The starting design was a 63-residue minibinder modelled against polynucleotide kinase, or possibly just one domain of it.

Target sequence: MLLVEISNTPVIFLDIDGVLNSSISHHHAPDSEKLFFGGDWVYKPLLQAFQNFLKPSPIMIVGVSSWFSVRNEMENVQIMTGLGLIDRFLGTTDFTGGGLSRGNSVLRFVEKI

Starting binder: MPDMTPEEIIEQLAKIFFKDKTKIIKEKKDGKTIYRLKSKDGNFILAIVDKGRLIIFLSSPFN

Folding the sequences together gives this model.
Amino acid sequence: MLLVEISNTPVIFLDIDGVLNSSISHHHAPDSEKLFFGGDWVYKPLLQAFQNFLKPSPIMIVGVSSWFSVRNEMENVQIMTGLGLIDRFLGTTDFTGGGLSRGNSVLRFVEKI
Amino acid sequence: MPDMTPEEIIEQLAKIFFKDKTKIIKEKKDGKTIYRLKSKDGNFILAIVDKGRLIIFLSSPFN
């Protein structure tokens, strides 16, 4: 498990599906409002709002989505570059080790720290 | 970001990502401060302050 040891620097562990997109809320958005990475996509207005929030901040990002686990390191760099987040990208981690769901893994991580 | 509290950060993230939200629930446990916030759609922010470090999980609900 990759942990970021940056004192006083905030870190977001960022999921993509359900966060930067939503099949419920953004399903009907026109393709011009979606940024595609193969068959995967994010909703551009939401991405831009997130980028604008991050711009004045030192917040760094660790990826925790299946988007990153199904791809190699170069592809993940290309994704984060396309999202405009590469300058904040520290790497990825897998919270679903040992067959645990994402949420159980997050709760277990919280209990250990 | 020394001019923003953890609550302010969490509220701004919720403003970006959530349509409707529950109230922020704050809990202190074992020297950590834990913040929880959930949307009506079940997405959540879980933030932890420990020894001056702020770690934020921005995720969708359990399967």

The binder's fourth strand ran alongside a target strand, with L54, I56 and L58 making backbone hydrogen bonds to target V11, F13 and D15. From its first helix, L13, I16 and F17 covered a hydrophobic patch around target F50 and F53. All structures and binding outcomes here are computed predictions, with no affinity measurements behind them. Mutations always refer to the binder, and target residues are marked as such.

## Candidate 1: L54A

With L54A applied, predicted binding was about the same. Alanine lost the packing against target P10 but kept the backbone bond to target V11, suggesting that the leucine side chain was dispensable. The start remained the working design.

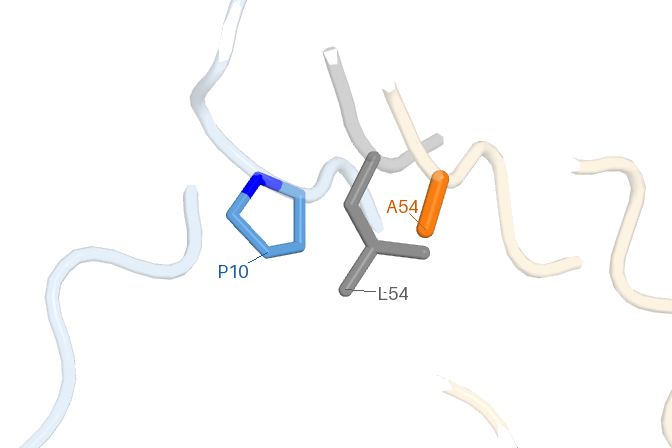
L54A beside target P10, with the old side chain gray, the new one orange and target residues blue. These views use one predicted model apiece and draw its polar contacts as dashes; the text follows the consensus of the predictions, so the two can differ.

## Candidate 2: M1A+I56W

M1A+I56W left the modelled hold on the target far looser. The N-terminus let go of target S57 and P58, while W56 traded strand pairing with target V11 and F13 for contact with target V106 in a shifted pose. Tryptophan may have been too bulky, though it was not tested alone.

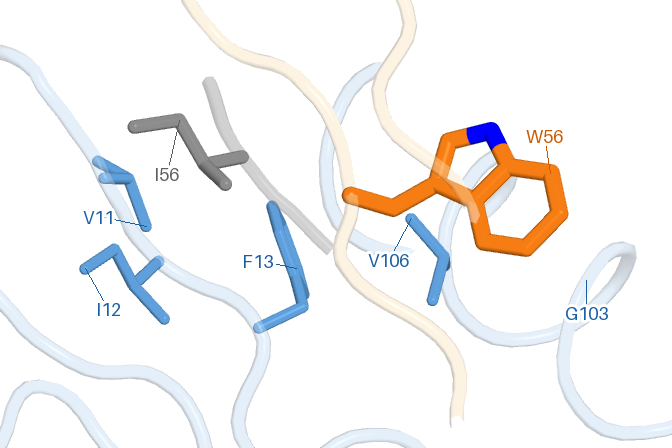
I56W with target V11, I12, F13, G103 and V106.

## Candidate 3: M1T+I16F+R53L+I56Y

In the calculation, M1T+I16F+R53L+I56Y appeared to compromise binding severely. No reliable placement emerged, so there were no new contacts to read. Aromatics at helix position 16 and strand position 56 could have crowded the interface, but the blame cannot be assigned.

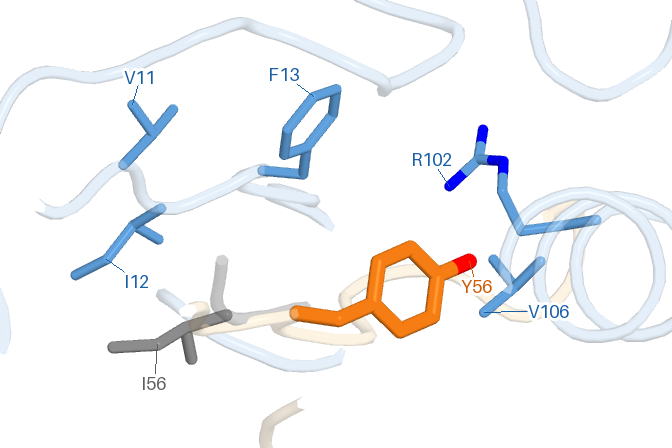
I56Y, laid onto the earlier pose, with target V11, I12, F13, R102 and V106.

## Candidate 4: K19R+F57W

Predicted binding with K19R+F57W stayed put. In its loop, R19 only grazed target S25, which lysine had hydrogen-bonded. W57 kept target F13 and V106 and exchanged target F95 for R102 and G103, so this side of the strand seemed to have room for a larger ring. Neither mutation was kept.

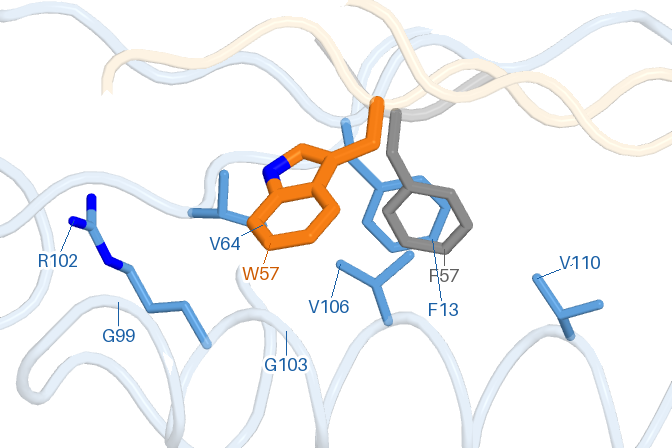
F57W among target F13, R102, G103 and V106.

## Candidate 5: L13Q+I56V

With L13Q+I56V, expected binding was sharply reduced, and the binder's position became uncertain. L13 had nestled against target I12, F50 and F53, where a polar amide would probably be costly to bury. Shortening I56, another partner of target I12, may have contributed.

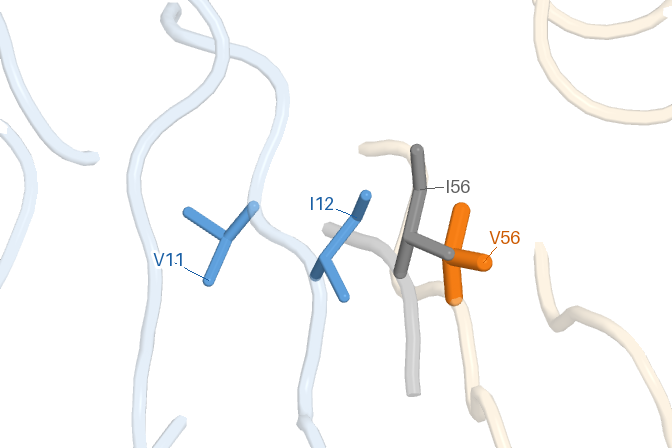
I56V next to target V11 and I12.

## Candidate 6: F57N

F57N left the predicted grip much as it was and was not retained. Asparagine kept target V106 but lost target F13 and F95. New contacts, from K32 to target L107 and I45 to target G103, may have compensated for the missing ring.

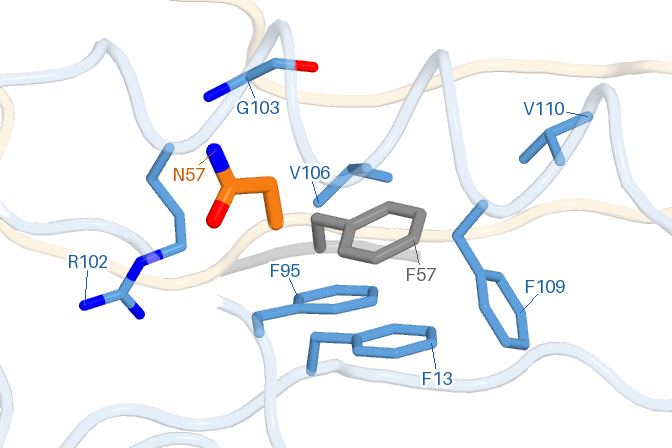
F57N with target F13, F95 and V106 among its neighbors.

## Candidate 7: L13R+I34L

L13R+I34L appeared to weaken modelled binding greatly, leaving no trustworthy pose. I34, on the second strand, had made no lasting target contact. The likelier cause was arginine bringing a charge into the hydrophobic patch that L13 had covered.

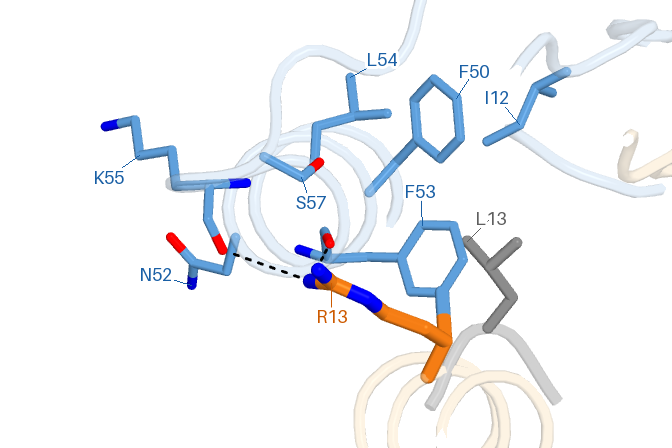
L13R near target I12, F50 and F53.

## Candidate 8: K19D+I34K+G52L+I56A

Computed binding with K19D+I34K+G52L+I56A went down. D19 lost the hydrogen bond to target S25, and neither K34 nor L52 settled against the target. A56 preserved strand pairing and contact with target I12, although F57 came off target F13. Thinner packing is plausible, but no single cause stood out.

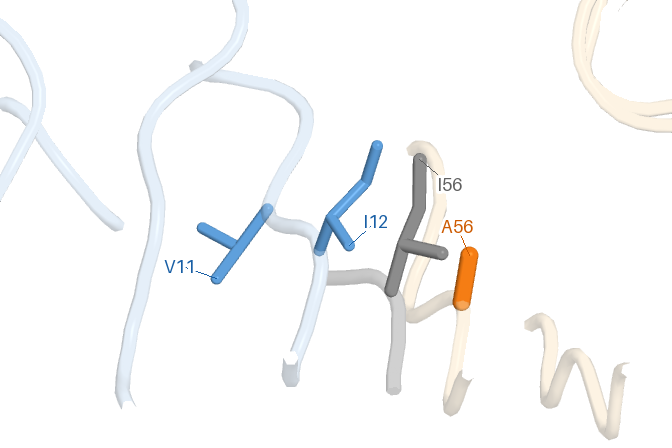
I56A beside target V11 and I12.

## Candidate 9: F62I

With F62I, binding was presumably maintained. The phenylalanine in the C-terminal tail had lacked a steady partner, whereas isoleucine leaned on target R102. That extra contact brought no clear gain, so the working design was unchanged.

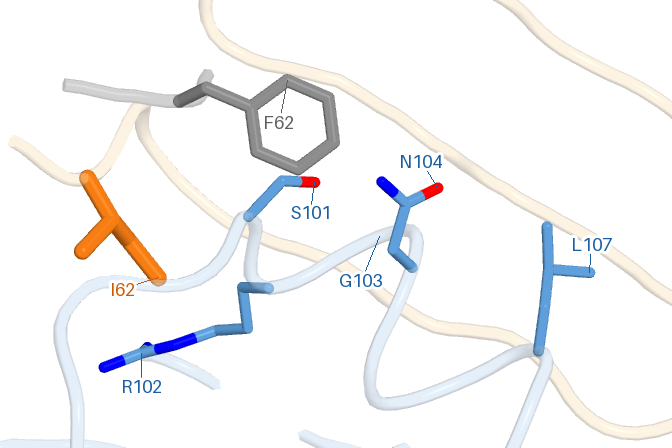
F62I near target R102, G103 and L107.

## Candidate 10: I16V+N43D+L54Y+L58A

I16V+N43D+L54Y+L58A made the predicted hold much weaker. V16 kept its helix contacts, but D43 lost the hydrogen bond to the target G18 backbone, and Y54 no longer paired with target V11. A58 kept its backbone bonds while touching target L14 instead of V19. Several small losses may have added up.

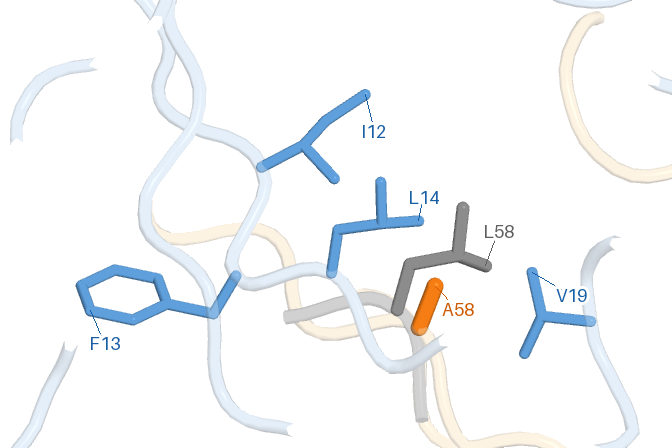
L58A with target I12, F13, L14 and V19.

## Candidate 11: L13R+I55V

By prediction, L13R+I55V badly compromised binding, and no dependable complex formed. Valine shortened a strand side chain that had rested on target F13. Still, every polar replacement of L13 had accompanied a collapse, whatever its partner mutation, which points toward a need for hydrophobicity there.

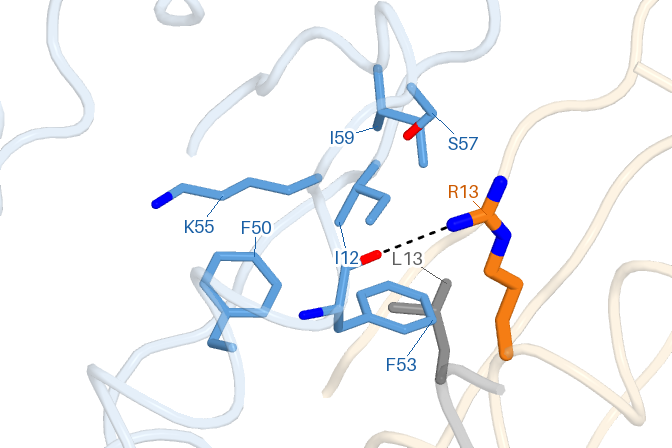
L13R among target I12, F50, F53 and I59.

## Candidate 12: K32F+L54Q+F57H+L58Q

With K32F+L54Q+F57H+L58Q, modelled binding fell. The binder adopted a different pose, with F32 on target V110, Q54 brushing target I6 and S7, H57 disengaged and Q58 on target L2. Making so much of the fourth strand polar probably undermined its original seat.

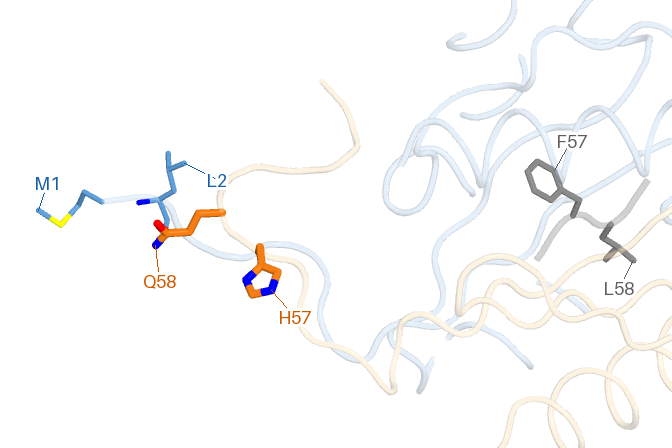
L58Q and F57H near target M1 and L2, with the old binder laid onto the new pose.

## Candidate 13: S60D

With S60D applied, predicted binding was enhanced, and this became the working design. Serine, just past the fourth strand, had hydrogen-bonded to target D15, while aspartate only skimmed target R102. L58 lost its backbone bond to target D15 but gained packing on target I12 and F50. That repacking, or attraction toward the arginine, might have helped, though the contacts give no firm explanation.

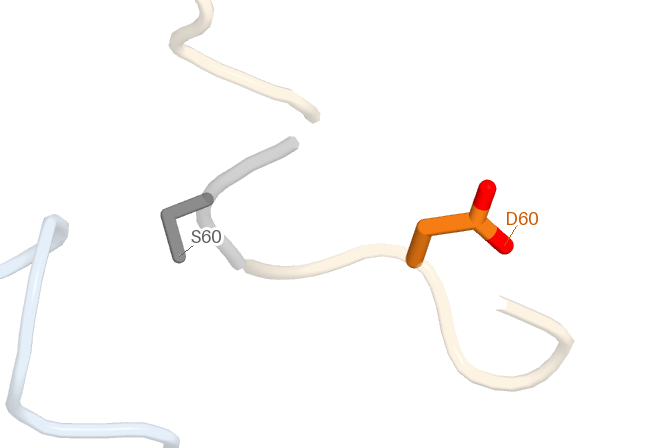
S60D, with the old binder laid onto the new pose and no target residue near enough to draw.

## Candidate 14: N43P+I48V+D50H+F62N

N43P+I48V+D50H+F62N tightened the computed hold, and all were carried forward alongside S60D. The pose shifted, bringing loop residue P43 onto target V19, while N62 gave up the phenylalanine's contact with target G103.

On the third strand, positions 48 and 50 had been disengaged in the working design. Now V48 met target L107 and V110, and H50 hydrogen-bonded to the backbone of target V110 and I113. Removing an acid near target E111 could also have helped, but no mutation can be credited individually.

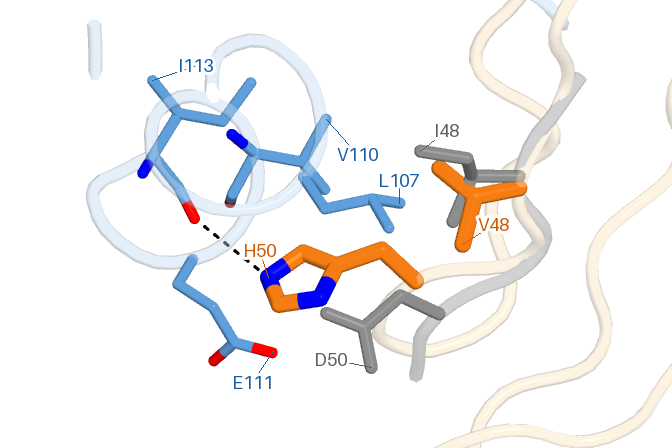
D50H and I48V with target L107, V110, E111 and I113, the old binder laid onto the new pose.

## Candidate 15: L46W+R53Y

L46W+R53Y appeared to cost a great deal of predicted binding. On the third strand, W46 kept target V106 but lost target G103. Y53 dropped the arginine's hydrogen bonds to the backbone of target S7 and T9. Either excess bulk or the loss of a long, flexible donor could explain the result.

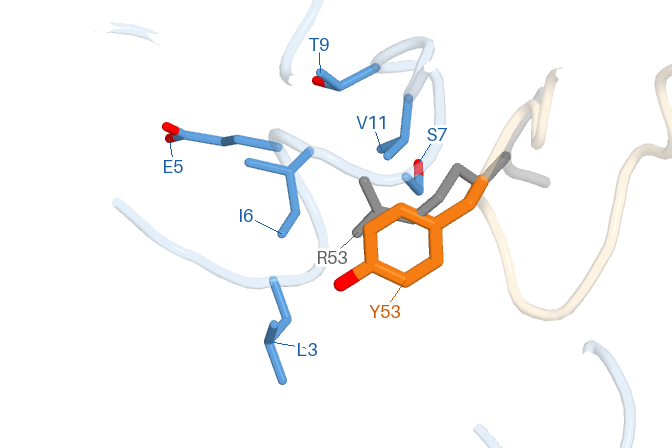
R53Y with target L3, S7, T9 and V11.

## Candidate 16: K29F+I55L

Expected binding with K29F+I55L hardly moved, and the pair was set aside. F29, on the first strand, gained packing against target L107, but L55 kept only target F13, losing target V110. The salt bridge from K32 to target E111 also disappeared, so gains and losses may have cancelled.

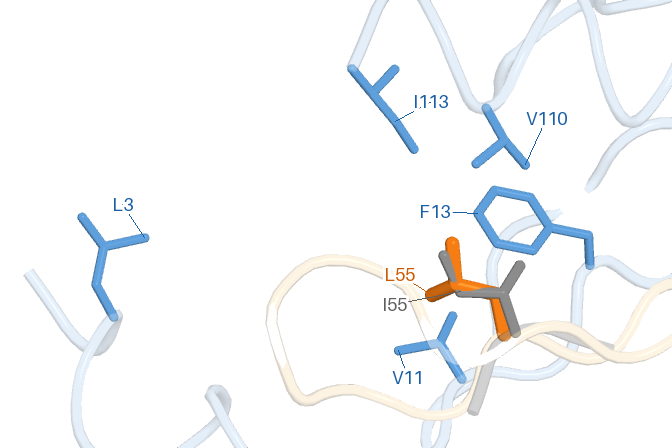
I55L near target F13 and V110.

## Candidate 17: I10L+S59K

With I10L+S59K, binding was predicted to improve, and both were kept. Helix position 10 had no steady target contact before or after. At the end of the fourth strand, K59 replaced serine's hydrogen bond to target D15 with a salt bridge, lay against target F95 and bonded to the target T96 backbone. Lysine's long chain and charged tip plausibly suited this site despite nearby target R102, although S59K was never tested alone.

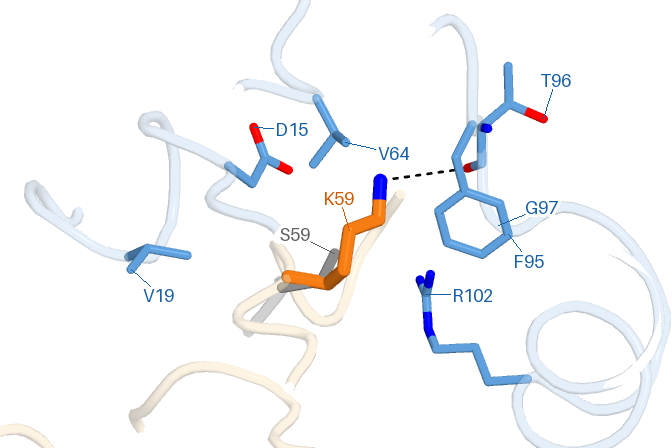
S59K with target D15, F95, T96 and R102.

## What the target wants

The best design overall was candidate 17, carrying I10L+N43P+I48V+D50H+S59K+S60D+F62N. Its interface was confidently modelled, and its predicted binding was far better than the start's.

Final binder: MPDMTPEEILEQLAKIFFKDKTKIIKEKKDGKTIYRLKSKDGPFILAVVHKGRLIIFLKDPNN

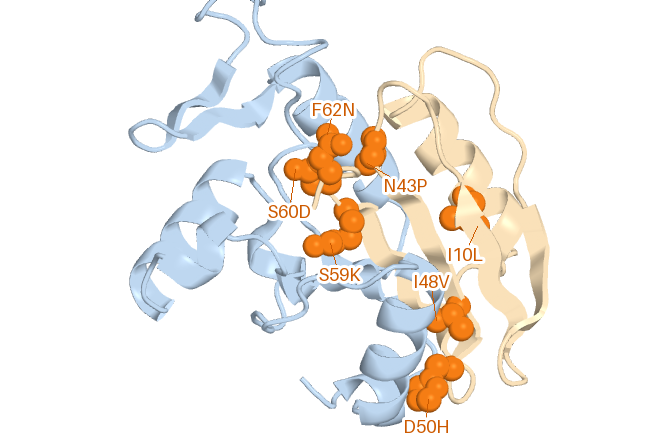
The final complex, with the target pale blue, the binder pale orange and side chains changed from the start as orange spheres.

The predictions favored a strand paired with target V11, F13 and D15 through binder positions 54, 56 and 58, with aliphatic I56 and L58 packing near target I12. Beside it, hydrophobic L13, I16 and F17 covered the patch around target F50 and F53. On the strand's other face, I55 and F57 met target F13 and V110, though positions 54 and 57 tolerated smaller side chains.

Around that core, the preferred designs had aspartate at 60, lysine at 59 reaching target D15, and arginine at 53 bonding to the target backbone. They also had proline at 43 against target V19, with compact V48 and hydrogen-bonding H50 against the target helix at V110.

The predictions argued against polar or charged residues at 13, aromatics at 56, shrinking 56 or 58, making the pairing strand broadly polar, and combining large rings at 46 and 53. Those warnings all came from combined mutations, so they are less certain for any one position.